Researcher: The target is a YgjP-like metallopeptidase domain-containing protein from candidate phyla bacteria, possibly just one domain of it: MKRQTERFFCTYASVYQKTVVCQKTGIIICVTQSLFIRLLKFRRKSPKDYLRCKEAARDLVLTRLNYFNSFYSFTWNRIAIKNTTRRWGSCSKKRNLNFCYKVVLLDPGLADYIIVHELCHLGQFNHSAKYWELVARAIPDYKKQRLQLKAMSISRRYS

The starting design is a 64-residue minibinder: MTAEEYRALRRYKQSPEFLALMAEGERIYRRARGRDRDRVLELVARELDRELRRRGIPNPFPPR

Where does it sit?

Modeller: Its second and third helices cover a largely hydrophobic helical surface, including target F8, Y12, Y16, L35, F36, L39 and F42. Its first helix lies by target residues V104 to P108, and its tail loop reaches target R43, R44 and L105. All structures and binding effects here come from computational prediction, not measurement.

Researcher: The first candidate has K13→M and L43→A. In helix 1, K13 touches target F36, hydrogen-bonds to the target L105 backbone and forms a salt bridge with target D107. L43, in helix 3, grazes target T5 and F8.

Modeller: The pair is predicted to be neutral, so the starting design stays. M13 keeps only the F36 contact, and A43 has no steady partner. Binder Y6 and R10 gain hydrogen bonds to the target backbone, which may offset the lysine's lost polar contacts.

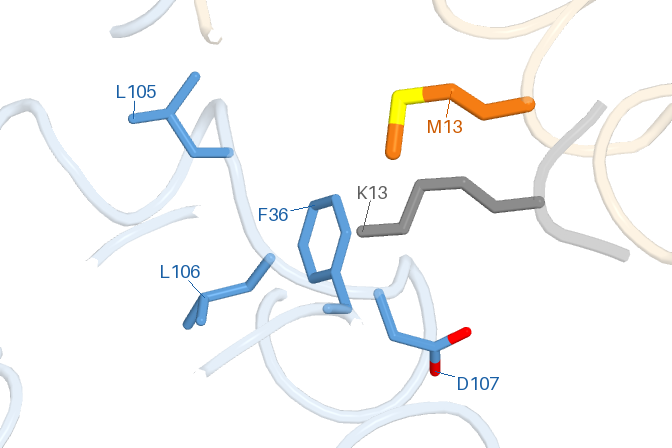
K13→M near target F36, L105 and D107, with the old side chain gray, the new one orange and target residues blue. Throughout, dashed lines are the polar contacts of just the one model drawn; the text follows the consensus of the predictions, so the two can differ.

Researcher: What about R10→Y, M22→L and A23→P? R10 rests on target P108. In helix 2, M22 lies against target T32, F36 and L39, while A23 brushes target V15, T19 and V31.

Modeller: Predicted affinity falls, and the binder cannot be placed reliably. Proline lacks the amide hydrogen a helix needs, so it is a plausible culprit, though the other replacements may contribute.

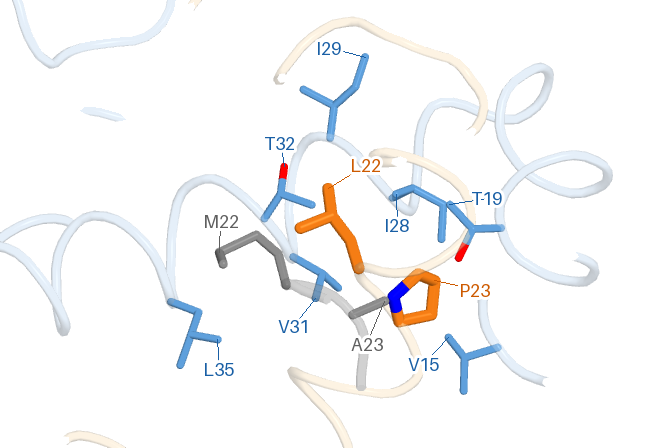
M22→L and A23→P, overlaid on the earlier pose, near target V15, T19, V31, T32 and L35.

Researcher: And R10→Q, L19→F and R64→Q? R10 meets target P108, and L19 in helix 2 meets target T19. The tail's R64 touches target F42 and R44 and hydrogen-bonds to the F42 backbone.

Modeller: This is a better predicted binder and becomes the best design so far. In a shifted pose, Q10 hydrogen-bonds to the target L106 backbone, F19 rests on target T32, and Q64 makes only glancing contact. Binder P62 gains a backbone hydrogen bond to target R43, while binder Y6 and I28 lose some packing. Removing a positive charge beside target R43 and R44 may help, but the three effects cannot be separated.

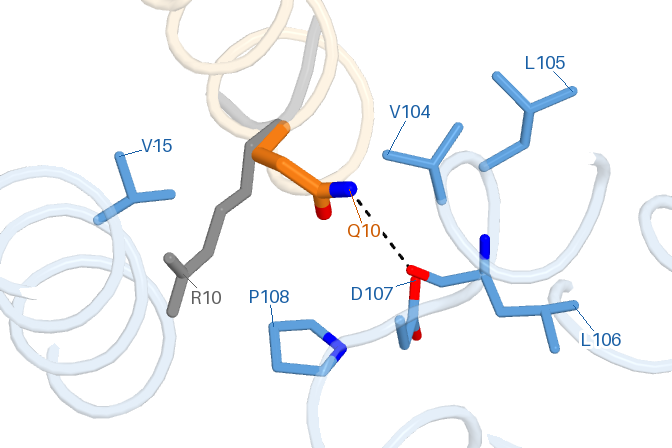
R10→Q beside target L105, L106, D107 and P108, with the old binder overlaid on the new pose.

Researcher: From there, take A3→L, K13→Q and Q64→K. A3, in helix 1, has no steady contact, K13 still meets target F36, L105 and D107, and Q64 skims target F42, R43 and R44.

Modeller: They are predicted to weaken binding greatly, leaving no dependable pose. Losing K13's charge seems an insufficient explanation, since methionine was tolerated earlier. K64 might be repelled by the target arginines.

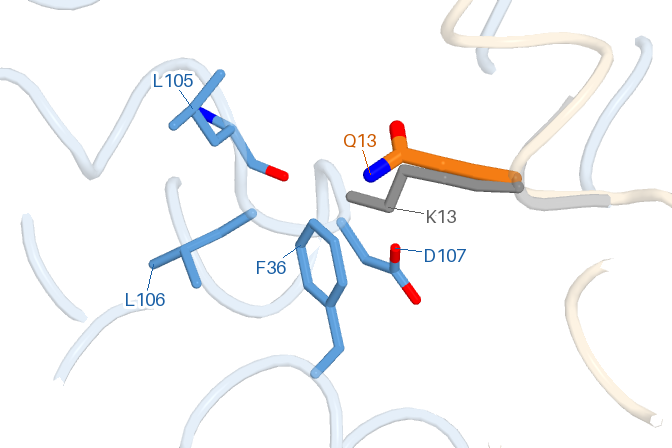
K13→Q, overlaid on the earlier pose, near target F36, L105 and D107.

Researcher: How about A3→F, R7→F and F19→R? Neither A3 nor R7 in helix 1 touches the target steadily, and F19 lies on target T32.

Modeller: Predicted affinity is essentially unchanged, and none is kept. F3 reaches target Q4, R7 and F8, F7 reaches target T11, Y12 and V15, and R19 still meets T32. The added contacts bring no net gain, for reasons that are unclear.

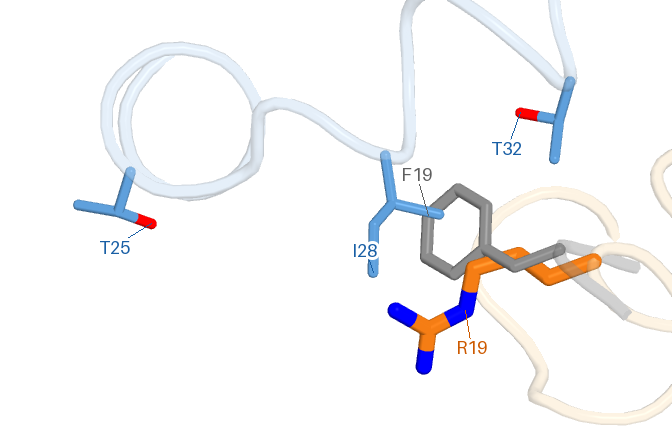
F19→R beside target T25, I28 and T32.

Researcher: Consider V44→L with Q64→W. V44, in helix 3, sits against target L39, and Q64 lightly touches target F42 to R44.

Modeller: The combination is predicted to impair binding, and its placement is uncertain. Both side chains grow, so either could crowd the interface.

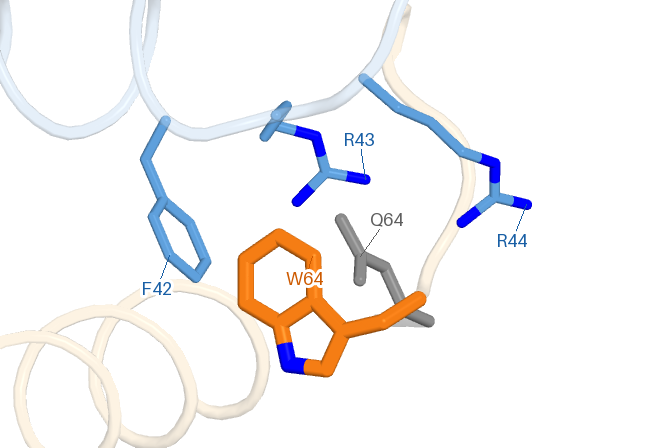
Q64→W near target F42, R43 and R44.

Researcher: What if V44→L, at that same L39 contact, comes with Q14→K? Q14, in helix 1, has no steady partner.

Modeller: This too is a poorer predicted binder without a reliable pose. Leucine is common to both candidates, which suggests that the space by target L39 suits the shorter valine, although it is never tested alone.

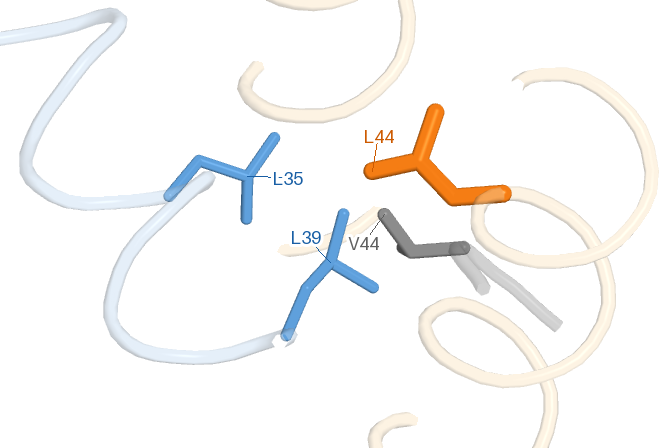
V44→L beside target L35 and L39.

Researcher: Another candidate has K13→E, M22→F and E26→D. K13 meets target F36, L105 and D107, M22 nestles among target T32, L35, F36 and L39, and E26 in helix 2 touches target V31.

Modeller: Predicted affinity falls sharply, and no convincing complex forms. E13 would face the like charge of target D107, and a rigid phenyl ring may not fit where flexible methionine does.

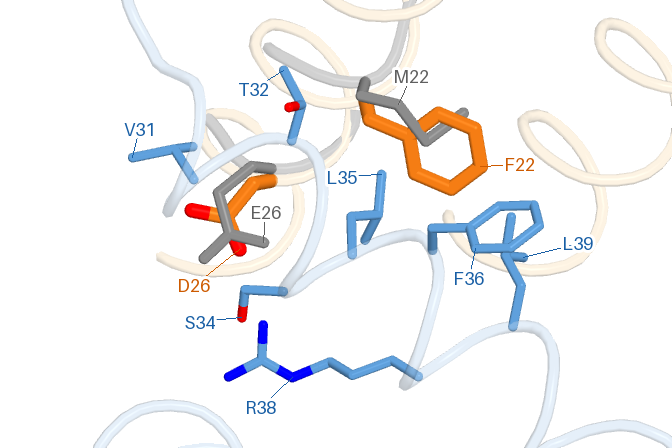
M22→F and E26→D, overlaid on the earlier pose, near target V31, T32, L35, F36 and L39.

Researcher: What of E26→F, P60→I and F61→Y? E26 touches target V31. In the tail, P60 rests on target L105, and F61 on target F36, L40, R43 and L105.

Modeller: The set is predicted to be strongly deleterious. The pose is too uncertain to assign blame, though losing proline could loosen the tail.

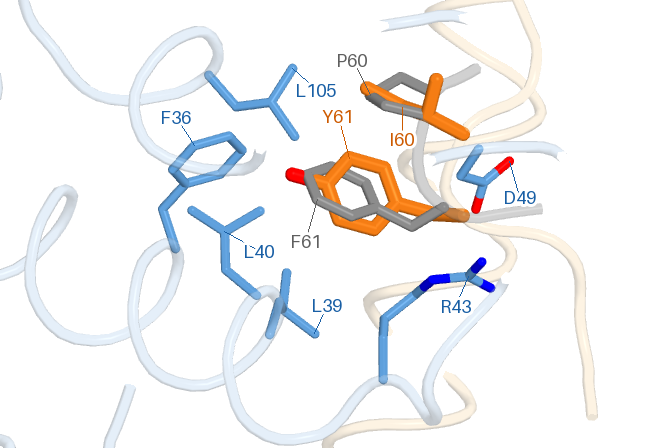
F61→Y and P60→I, overlaid on the earlier pose, near target F36, L40, R43 and L105.

Researcher: And F61→Y alone, in that pocket of target F36, L40, R43 and L105?

Modeller: It is predicted to strengthen binding greatly, giving a new best design so far. Y61 keeps the F36, L40 and L105 packing and adds a hydrogen bond to the L105 backbone, so the hydroxyl probably helps anchor the ring. The pose shifts: binder Y6, F19 and A20 gain packing, while Q10 and P62 lose their hydrogen bonds. The previous loss therefore probably involves E26→F or P60→I.

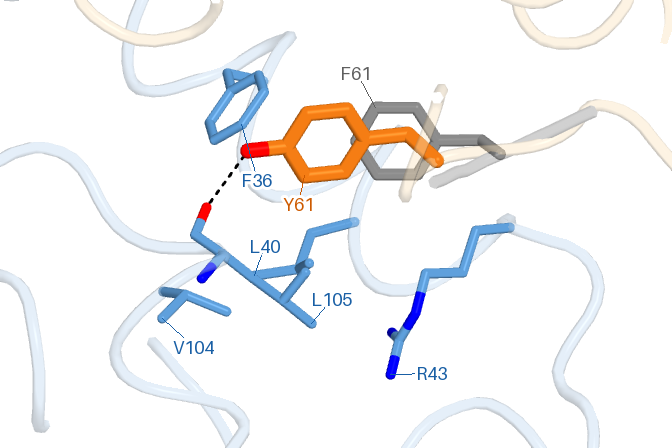
F61→Y among target F36, L40, R43 and L105, with the old binder overlaid on the new pose.

Researcher: With Y61 in place, what do F19→H and E47→K do? F19 now touches target T19, Q23, I28 and T32, and E47 in helix 3 touches target F9.

Modeller: They make a much poorer predicted binder. H19 meets target Y16 and T32, and K47 has no steady contact. The binder shifts, and its A20, I28 and V44 lose packing on target aromatics. Since arginine was tolerated at 19, polarity there is unlikely to be the whole explanation.

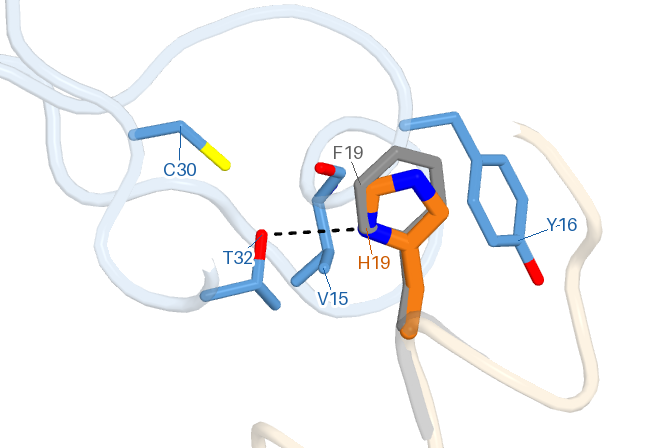
F19→H near target V15, Y16 and T32, with the old binder overlaid on the new pose.

Researcher: Take Q14→H, E42→P and L43→I. Q14 grazes target Q23 and P108, E42 in helix 3 lies on target F42, and L43 brushes target Q4.

Modeller: These are predicted to impair binding severely. H14 rests on P108, P42 still meets F42, and I43 has no steady partner. Despite some gains elsewhere, binder P16, F19 and A20 lose packing as the pose moves. Proline may distort helix 3 and so unseat helix 2.

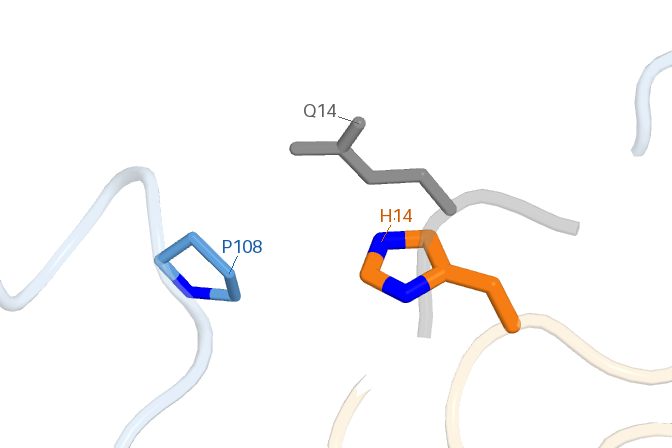
Q14→H beside target P108.

Researcher: What about K13→E and L41→H? K13 touches target F36 and pairs with target D107, while L41 in helix 3 lies against target R38, L39 and F42.

Modeller: Predicted affinity falls steeply, with no trustworthy pose. Charge repulsion at D107 is again plausible, as is the cost of burying polar histidine in a greasy patch.

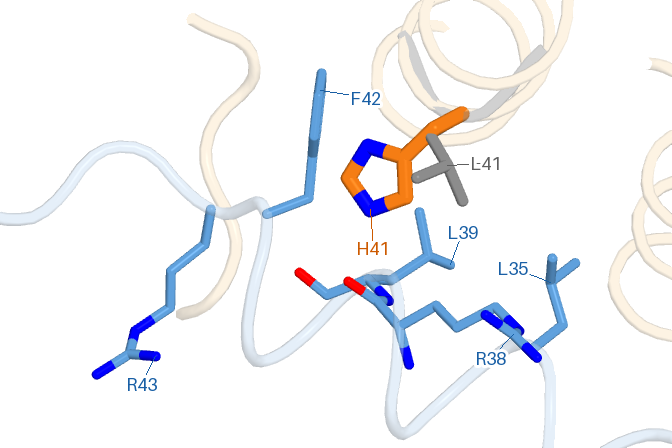
L41→H, overlaid on the earlier pose, near target L35, R38, L39 and F42.

Researcher: And K13→Y, E26→R and V44→K? K13 has those same partners. E26 touches target V31 and L35, hydrogen-bonding to the latter's backbone, and V44 sits among target F8, L35 and L39.

Modeller: The candidate is predicted to weaken binding greatly and cannot be positioned with confidence. K44 would put a charge among hydrophobic residues, and R26 would bring a positive charge near target R38.

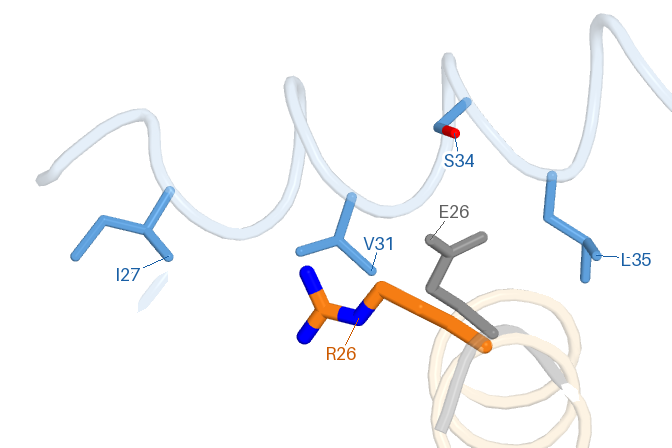
E26→R, overlaid on the earlier pose, near target V31, S34 and L35.

Researcher: How do A3→L, E42→F and Y61→N fare? A3 grazes target D59, E42 rests on target F42, and Y61 has its hydrogen bond and packing at target F36, L40 and L105.

Modeller: Together they are predicted to be highly deleterious, and the pose is unresolved. Small, polar asparagine probably fills the pocket poorly. However, A3→L has now appeared in two large losses and may contribute.

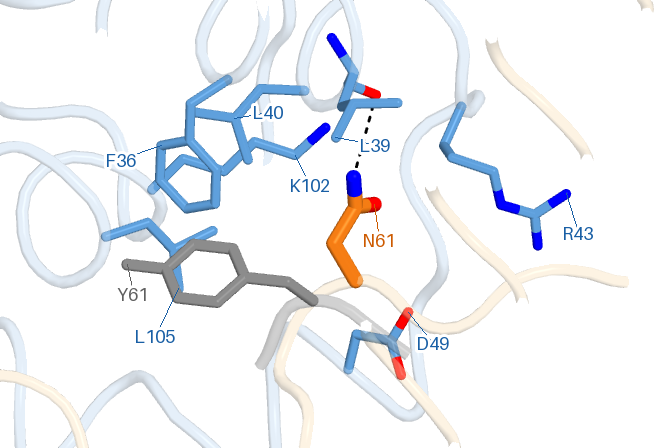
Y61→N near target F36, L40, R43 and L105.

Researcher: Consider E47→K, R50→K and Y61→F. E47 touches target F9, R50 in helix 3 skims target T5, and Y61 is bonded to the target L105 backbone.

Modeller: Predicted affinity falls. Neither lysine makes steady contact, and in a shifted pose F61 meets target F36, L39, L40 and R43 but loses L105. That fits the earlier advantage of tyrosine over phenylalanine, though K47 may also cost something.

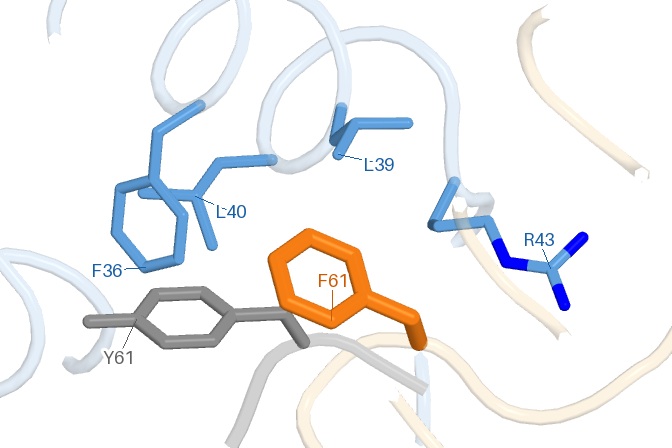
Y61→F among target F36, L39, L40 and R43, with the old binder overlaid on the new pose.

Researcher: What of A20→K, L21→K and V44→T? In helix 2, A20 lies against target Y12, V15 and Y16, and L21 brushes Y12. V44 meets target F8, L35 and L39.

Modeller: This is a far poorer predicted binder, with no credible placement. All three add polarity against a hydrophobic surface, and lysine may also be too long for alanine's space.

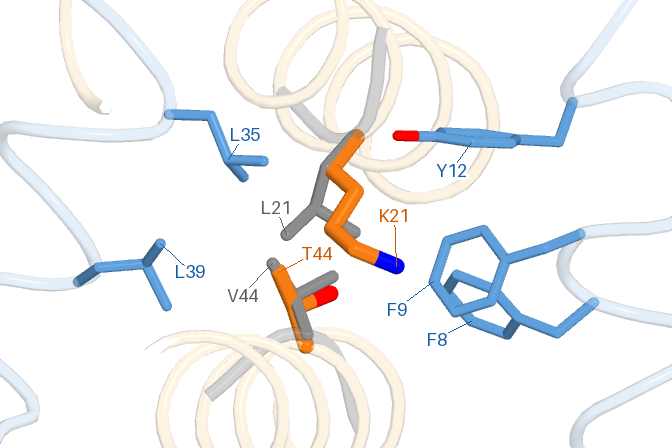
V44→T and L21→K, overlaid on the earlier pose, near target F8, Y12, L35 and L39.

Researcher: And R50→L with Y61→I? R50 skims target T5, while Y61 touches target F36, L40 and L105 and hydrogen-bonds to the L105 backbone.

Modeller: The pair is predicted to improve binding greatly and is kept. L50 has no steady contact. I61 gives up the tyrosine's hydrogen bond, instead touching target R43, D49 and L105 and bonding through its backbone to R43. Binder Q10 and P62 regain their hydrogen bonds and M22 gains packing on target L35, though Y6 and E26 lose contacts. Isoleucine may let the tail settle against R43, while leucine could stabilize helix 3; neither is tested alone.

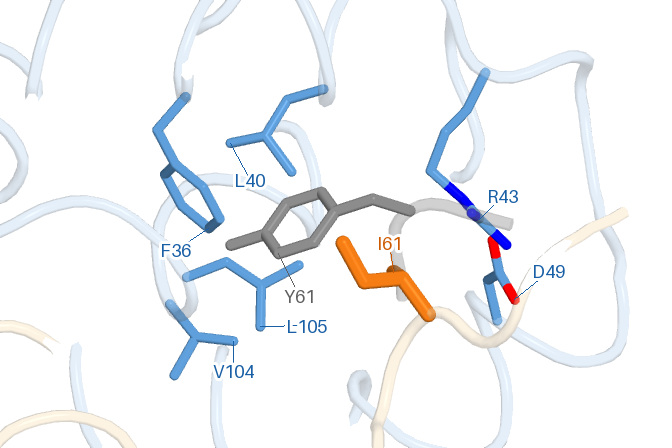
Y61→I near target F36, L40, R43, D49 and L105.

Researcher: Which design is best overall?

Modeller: That one, a far better predicted binder than the start, with a confidently modelled interface. It carries R10→Q, L19→F, R50→L, F61→I and R64→Q: MTAEEYRALQRYKQSPEFFALMAEGERIYRRARGRDRDRVLELVARELDLELRRRGIPNPIPPQ

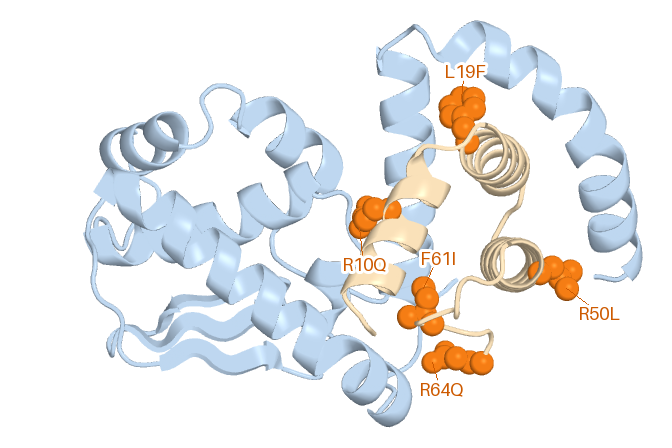
The final complex, with the target pale blue, the binder pale orange and side chains that differ from the start as orange spheres.

Researcher: What does this target want from a binder?

Modeller: The predictions favor a closely fitted hydrophobic face: binder M22, L41 and V44 against target L35 and L39, small A20 by target Y16, and F19 on target I28 and T32. Polar contacts border it, with binder Q10 bonding to the target L106 backbone, K13 pairing with target D107, and E26 with target R38, although methionine at 13 was tolerated in one pair.

Position 61 gives the clearest lesson. The predictions prefer tyrosine, bonded to target L105, over phenylalanine, and prefer isoleucine further when it comes with L50 and the tail backbone bonds to target R43.

They disfavor prolines within helices 2 and 3, glutamate at 13, lysine at 47, and larger or polar residues at 44. Those warnings all come from combined replacements, so each is an inference.